Design review of a minibinder against a Sphingobium head-tail joining protein

The target is the head-tail joining protein from an unclassified Sphingobium.

Target sequence: MRPDEEAALADIRAAFSETVIYTGAGLASKPIPAVRMEDGAPAFQGAGSTLRKITFEIAQADLPSEPRKGDLLVSDGVECKVIDRTRRDDVAAWWLVVQA

Starting binder sequence: SREELKRMAAILEKQIFLLTVIEKKAEGEEKEEAKEFIKQLKEILDAVKNKGEEVTEKEMKIIKRSVAFILQNRGIVQQ

Here is the predicted structure of the unmutated complex.
Amino acid sequence: MRPDEEAALADIRAAFSETVIYTGAGLASKPIPAVRMEDGAPAFQGAGSTLRKITFEIAQADLPSEPRKGDLLVSDGVECKVIDRTRRDDVAAWWLVVQA
Amino acid sequence: SREELKRMAAILEKQIFLLTVIEKKAEGEEKEEAKEFIKQLKEILDAVKNKGEEVTEKEMKIIKRSVAFILQNRGIVQQ
């Protein structure tokens, strides 16, 4: 990747990072940076049912060990539970799917 | 404030830059989605940069969706 592309990505990640409170992976209610990435494909199943996936990107360096299903993430005062994880070694990050 | 508008314009320019790289290298749905984000972000950038307008809530949602798209497709940038 070209240096100007890397710099632009870093600036975008920094500008859209939020602080989440994370419990799990060796952390106890610790504030860490995360980037919210919403999936845009809600599925409608019957009356009043709407499903949305929220994914957070967290740097591997901010988690002492591997995140697990059931870990807790508080974003904007809303407690969420980690329900899935994807290891992204190419960018030294975890993608964590959460559910409130 | 004028400094907040300058920061937003700079971030929009960086998003458009990366989206253009994705658009050139991508095929199919990712290419078309990148084109649509570029169009939308250029309209927002023009309002911010040339008219001094604050970003609306609707526009901020578009900007955030573009960020997610860029991050999810940065493998295409790395090619």

All structures and binding outcomes described here are computed predictions, not measurements.

1. V77I, in the binder's third helix, is predicted to be tolerated, ranking about level with the starting design. Val77 rests against Met1 and Glu5 of the target, and isoleucine meets the same residues. Its extra methyl group finds no new partner, which may be why so little changes. The starting design remains the incumbent, the best design so far and the basis for the next mutant.

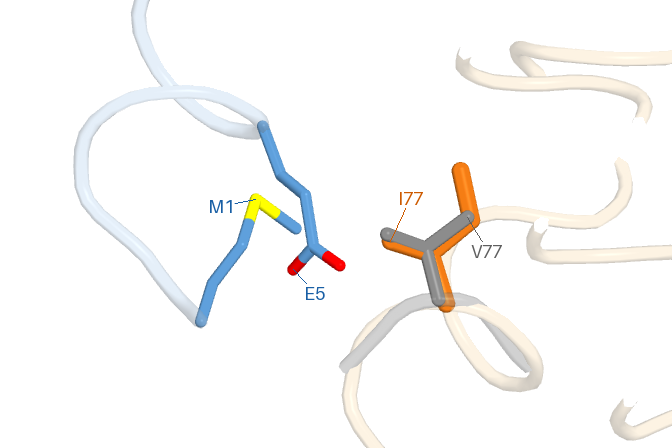
V77I beside target Met1 and Glu5, with the old side chain in gray, the new one in orange and target residues in blue. These views use one predicted model apiece and draw its polar contacts as dashes; some don't hold up in repeat predictions, and the text doesn't count them.

2. R74Q, also in helix 3, is predicted to stabilize the complex. Binder Arg74 touches target Leu9 and Val91 and forms a salt bridge with Glu57, but it also holds a positive charge near target Arg13. Gln74 gives up those contacts and hydrogen-bonds to Arg13. A neutral amide can accept a hydrogen bond from the group that repels arginine, and that exchange appears to outweigh the lost salt bridge. This mutant becomes the incumbent.

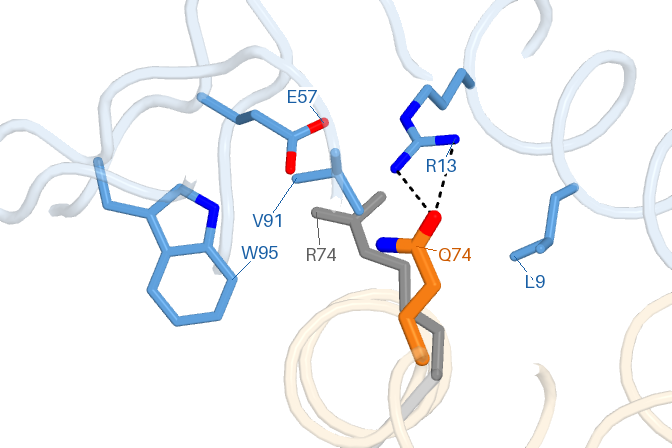
R74Q with target Leu9, Arg13, Glu57, Val91 and Trp95.

3. L71E, in helix 3, is predicted to be severely damaging. Binder Leu71 lies against target Arg13, Val35 and Met37. Glutamate forms a salt bridge with Arg13 and touches Met37 and Trp95, but leaves Val35 and comes close to the target's negative Glu57. Binder Gln74 also reaches target Met1. The likely cost is putting a carboxylate in a partly hydrophobic site beside another acid, which the salt bridge does not repay. Leu71 stays.

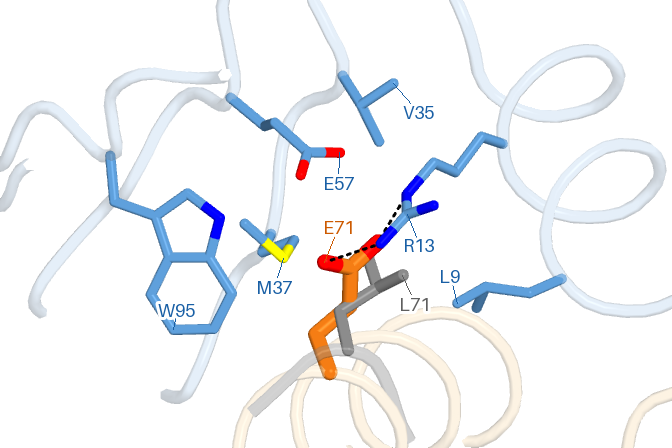
L71E among target Arg13, Val35, Met37, Glu57 and Trp95.

4. With L71F at the same position, the mutant ranks lower than the incumbent. Phenylalanine keeps leucine's contacts with target Arg13, Val35 and Met37 and extends to Leu9 and Glu57. Wider contact is therefore no guarantee of a better design. The rigid ring may fit this space less comfortably than a branched chain, or may screen Glu57 from water. The replacement is dropped.

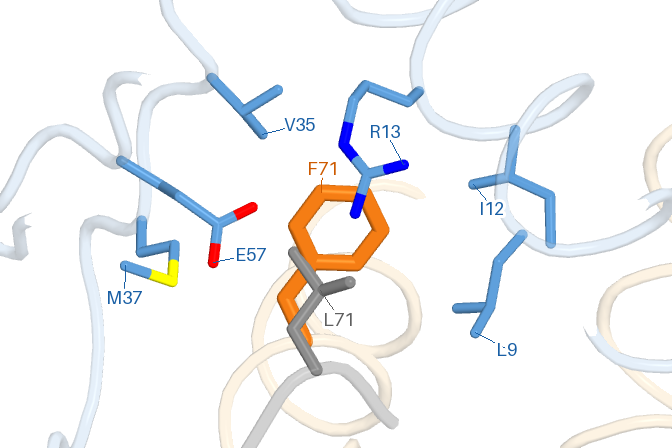
L71F among target Leu9, Arg13, Val35, Met37 and Glu57.

5. V21K in helix 1 and Q74W in helix 3 are together predicted to destabilize the complex. Binder Val21 only grazes target Glu5, whereas lysine forms a salt bridge with it. Trp74 exchanges the hydrogen bond to target Arg13 for contact with Glu5, Glu6, Leu9, Asp90 and Val91. Binder Leu71 shifts from target Arg13 to Leu9 and Glu57 and gains a backbone hydrogen bond to Arg88, while binder Val77 and Gln78 lose target Met1. The bulky indole plausibly unsettles this end of helix 3, although the two replacements cannot be judged separately. Neither is kept.

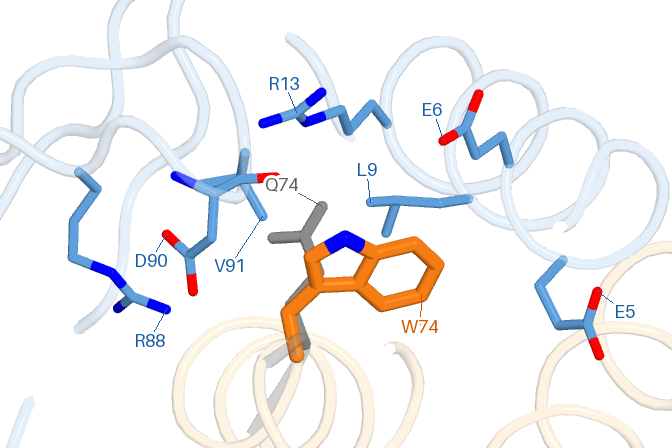
Q74W with target Glu5, Glu6, Leu9, Arg13, Asp90 and Val91.

6. F17W and L18M, neighbors in helix 1, leave the ranking essentially unchanged. Trp17 covers target Asp4, Glu5 and Ala8 as phenylalanine does, and Met18 takes over leucine's contacts with target Glu5, Ala8 and Leu9. An aromatic ring next to a nonaromatic hydrophobic chain seems to serve this helical surface about equally in either version. The incumbent keeps Phe17 and Leu18.

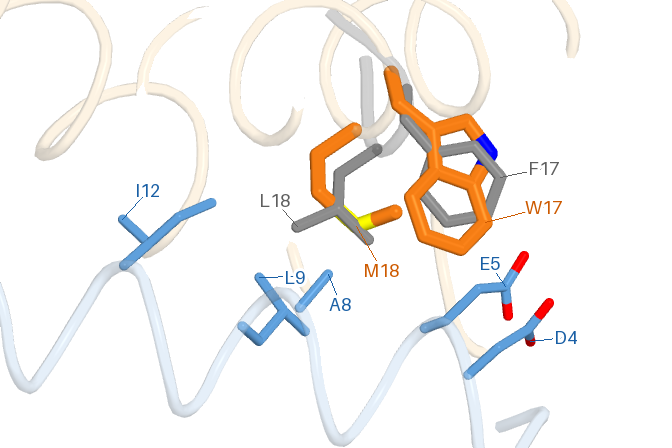
F17W and L18M against target Asp4, Glu5, Ala8, Leu9 and Ile12.

7. K14M, in helix 1, is predicted to destabilize the complex greatly. Binder Lys14 runs alongside target Ala8 and Asp11 and forms a salt bridge with the aspartate. Methionine touches target Asp11 and Ile12, but has no charge to offer. Because the side chains are similar in shape, the missing charge pair is the most natural explanation. Lys14 is retained.

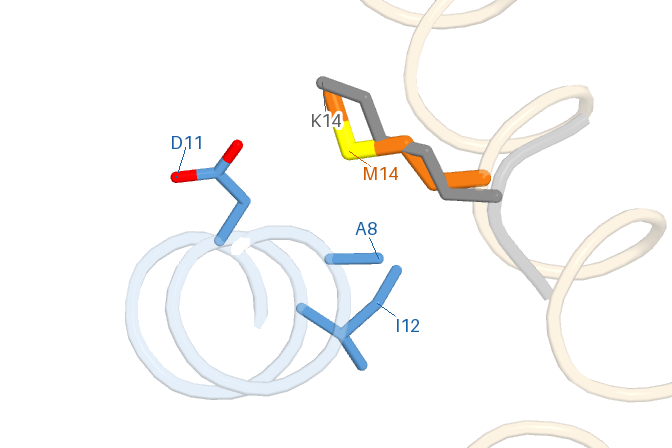
K14M beside target Ala8, Asp11 and Ile12.

8. Combining F17W with L18Y in helix 1 gives a mutant that ranks lower. Trp17 again preserves the contacts with target Asp4, Glu5 and Ala8. Tyr18 keeps target Glu5 and Leu9 but loses Ala8, as does binder Lys14, while binder Gln15 gains target Phe16. Since Trp17 is tolerated beside methionine, suspicion falls on the tyrosine, which may be too bulky here, at least next to tryptophan. Both replacements are set aside.

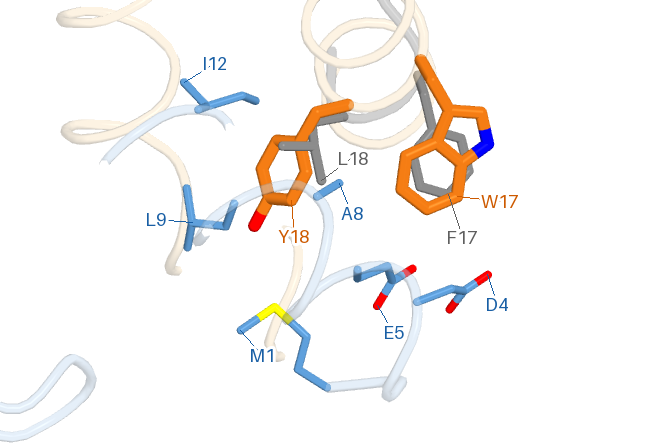
F17W and L18Y against target Asp4, Glu5, Ala8 and Leu9.

9. V77A, near the end of helix 3, is predicted to be tolerated, with no real change in rank. The short alanine only brushes target Met1 and Glu5, where valine makes fuller contact. With isoleucine also neutral here, this position appears to contribute little to predicted binding. The incumbent stands.

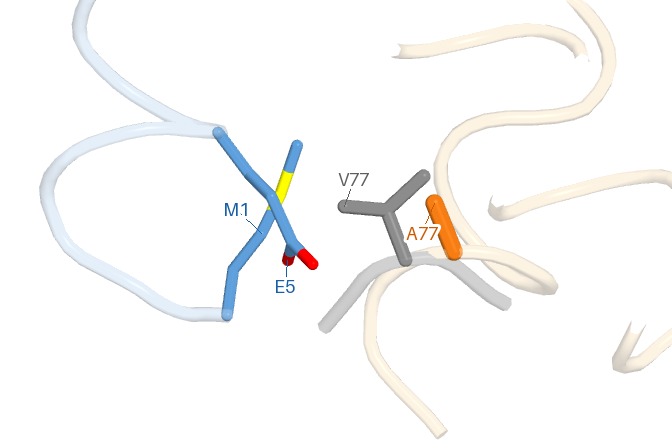
V77A beside target Met1 and Glu5.

10. The V67W mutant, altered in helix 3, ranks far lower. Binder Val67 sits against the hydrophobic target residues Ile12 and Phe16. Tryptophan keeps both and reaches Leu9 and Arg13, but its neighbors rearrange. Binder Gln74 loses its hydrogen bond to target Arg13 and meets Met1, and binder Lys64 loses target Phe16. Binder Leu71 leaves target Arg13 for Trp95 and a backbone hydrogen bond to Arg88. The pattern suggests a large ring wedged into a space suited to valine, which stays.

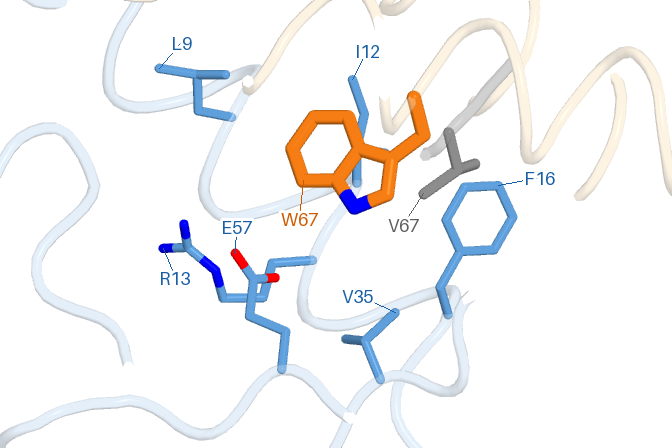
V67W with target Leu9, Ile12, Arg13 and Phe16.

11. R7L, in helix 1, is predicted to be neutral. Neither arginine nor leucine makes lasting contact with the target from this position, so removing the charge presumably has little bearing on the interface. The replacement is not carried forward.

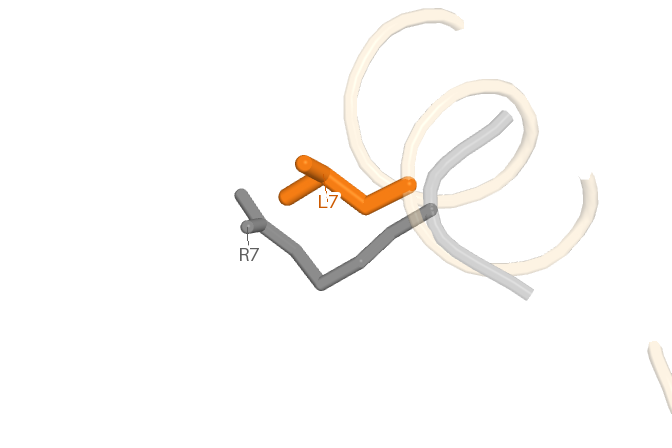
R7L, with no target residue near enough to be drawn.

12. Q15M in helix 1 and A68S in helix 3 are together predicted to be advantageous. Binder Gln15 touches target Ile12, and methionine spans both Ile12 and Phe16, a good chemical match for that nonpolar patch. Ser68 keeps alanine's contact with target Met37 and adds a hydrogen bond to the backbone of Glu38. Elsewhere, binder Gln78 gains a hydrogen bond to the backbone of target Asp90, and binder Lys64 loses target Phe16. Either replacement, or both, could account for the gain, and both pass into the new incumbent.

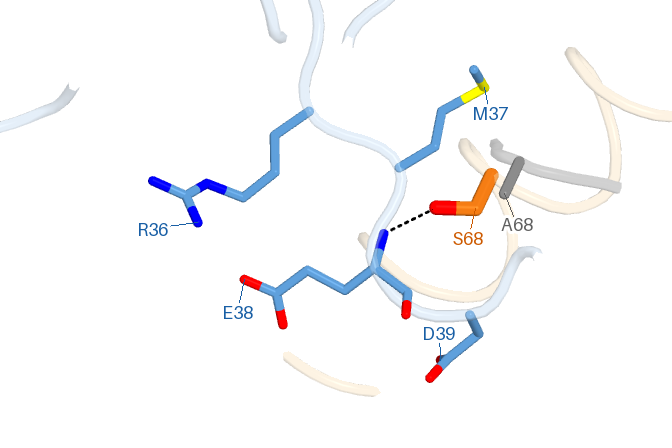
A68S alongside target Arg36, Met37, Glu38 and Asp39.

13. R65E reverses a charge in helix 3 and is predicted to be tolerated, ranking about the same. Binder Arg65 has only marginal contact with target Asp39, and glutamate has equally slight contact with Gly40. The position is probably too peripheral for its charge to matter much. Arg65 remains.

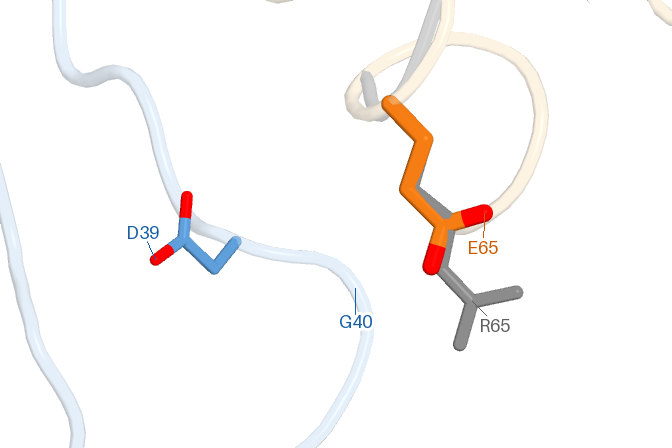
R65E near target Asp39 and Gly40.

14. I70W, in helix 3, is predicted to be highly damaging. Binder Ile70 just skims target Leu9 and Ile12, while tryptophan presses against Met1 and Leu9. In helix 1, binder Met15, Phe17 and Leu18 lose target Phe16, Ala8 and Leu9, respectively. Binder Ile11 and Lys64 gain target Phe16, and binder Leu71 gains target Glu57, evidently without compensating. The indole may pry helix 1 out of its seat, so light contact need not mean spare room. Ile70 is kept.

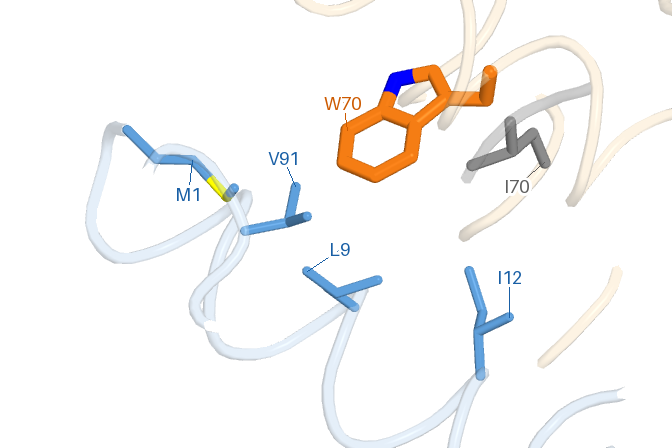
I70W with target Met1, Leu9, Ile12 and Val91.

15. With I11Q in helix 1 and Q78N at the end of helix 3, the mutant ranks about level with the incumbent. Binder Ile11 contacts target Asp11, Ile12 and Ala15, of which glutamine keeps only Ala15. Binder Gln78 touches target Met1 and Asp90 and hydrogen-bonds to the Asp90 backbone; asparagine stays with Met1 and bonds to its backbone instead. Binder Lys14 loses target Ala8. Both positions seem adaptable, although opposing effects could cancel. The incumbent is unchanged.

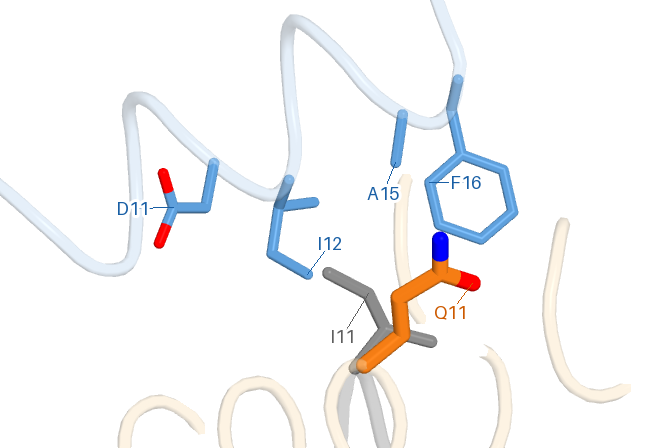
I11Q beside target Asp11, Ile12, Ala15 and Phe16.

16. I11L and K14M, both in helix 1, are predicted to destabilize the complex strongly. Leu11 retains target Ile12 and Ala15 and trades Asp11 for Phe16, which also gains binder Lys64 and loses binder Met15. Met14 touches target Ala8 and Asp11 just as lysine does, but without the salt bridge. K14M is similarly harmful alone, so the lost charge pair is again the probable cause, and the effect of Leu11 is unresolved. Neither replacement is adopted.

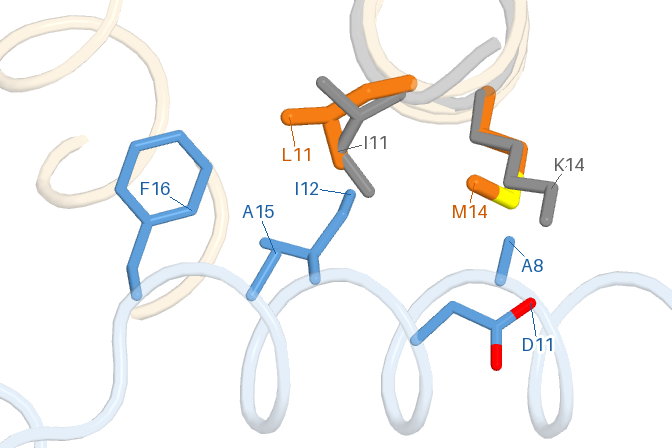
I11L and K14M with target Ala8, Asp11, Ile12, Ala15 and Phe16.

17. K14E, a charge reversal in helix 1, ranks lower. Glutamate still lies against target Ala8 and Asp11, but the salt bridge gives way to neighboring negative charges. Binder Gln74 also loses a hydrogen bond that it makes to target Glu57 in the incumbent. The result supports a preference for positive charge at binder position 14, though the contacts do not explain why the drop is milder than with methionine. Lys14 stays.

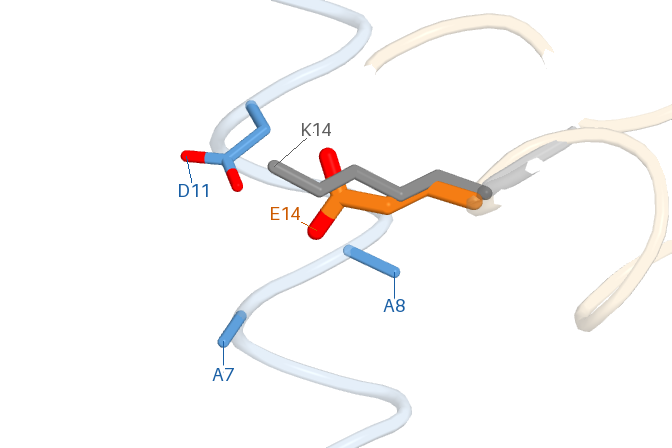
K14E beside target Ala7, Ala8 and Asp11.

18. Q72F, in helix 3, is predicted to stabilize the complex. Binder Gln72 touches only target Trp95, whereas phenylalanine also lies against Met37, Asp39 and Thr55. Binder Leu71 loses contact with target Arg13. Methionine, threonine and tryptophan on the target's strands offer a largely nonpolar surface, which a flat ring probably covers better than an amide does. This mutant takes over as the incumbent.

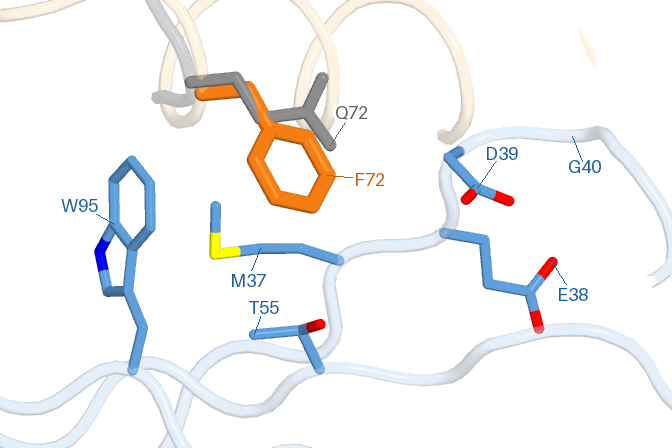
Q72F with target Met37, Asp39, Thr55 and Trp95.

19. The Q74H mutant, changed in helix 3, ranks far lower. In the incumbent, Gln74 touches target Leu9 and Val91 and hydrogen-bonds to both Arg13 and Glu57. Histidine keeps the nonpolar contacts but makes neither bond, while binder Leu71 regains target Arg13. A flexible amide can accept from arginine and donate to glutamate at once, a geometry the imidazole ring apparently cannot match here. Gln74 is retained.

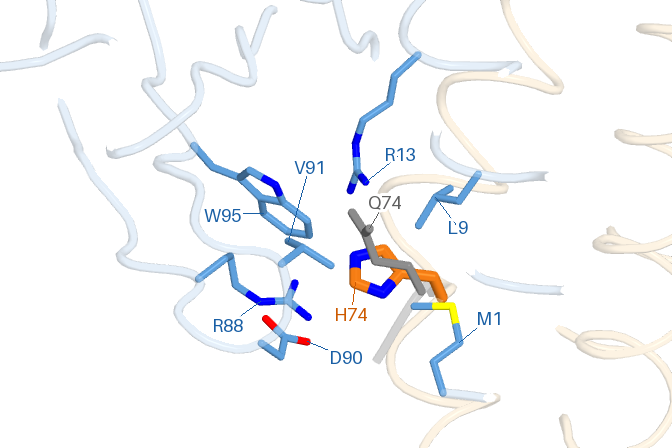
Q74H among target Leu9, Arg13, Arg88, Asp90 and Val91.

The best design overall is the mutant from paragraph 18, which carries Q15M, A68S, Q72F and R74Q. It ranks far higher than the starting design, and its interface is predicted with confidence.

Final binder sequence: SREELKRMAAILEKMIFLLTVIEKKAEGEEKEEAKEFIKQLKEILDAVKNKGEEVTEKEMKIIKRSVSFILFNQGIVQQ

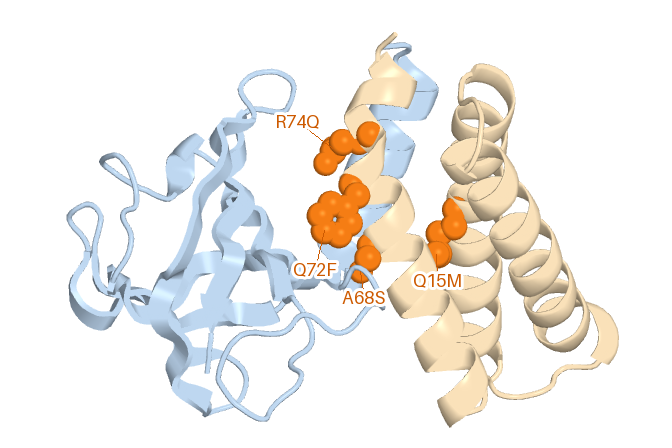
The whole final complex, with the target in pale blue, the binder in pale orange and side chains that differ from the start as orange spheres.

The predictions favor a mostly hydrophobic binder face with a few well-placed polar groups. Binder position 14 does best with lysine, whose positive charge pairs with target Asp11. Position 74 does best with glutamine, a neutral amide linking target Arg13 and Glu57. Position 72 favors phenylalanine against target Met37, Thr55 and Trp95. Methionine at 15, on target Ile12 and Phe16, and serine at 68, bonded to the backbone of target Glu38, are favored as a pair. Binder Phe17 and Leu18 cover the target helix from Asp4 to Leu9, where tryptophan with methionine serves about as well.

At binder positions 67, 70 and 71, the predictions favor keeping the modest aliphatic chains of valine, isoleucine and leucine. They disfavor tryptophan at 67 or 70, glutamate or phenylalanine at 71, arginine or histidine at 74, tryptophan with tyrosine at 17 and 18, and loss of the positive charge at 14. Positions 7, 65 and 77, and probably 11 and 78, appear to leave the most freedom.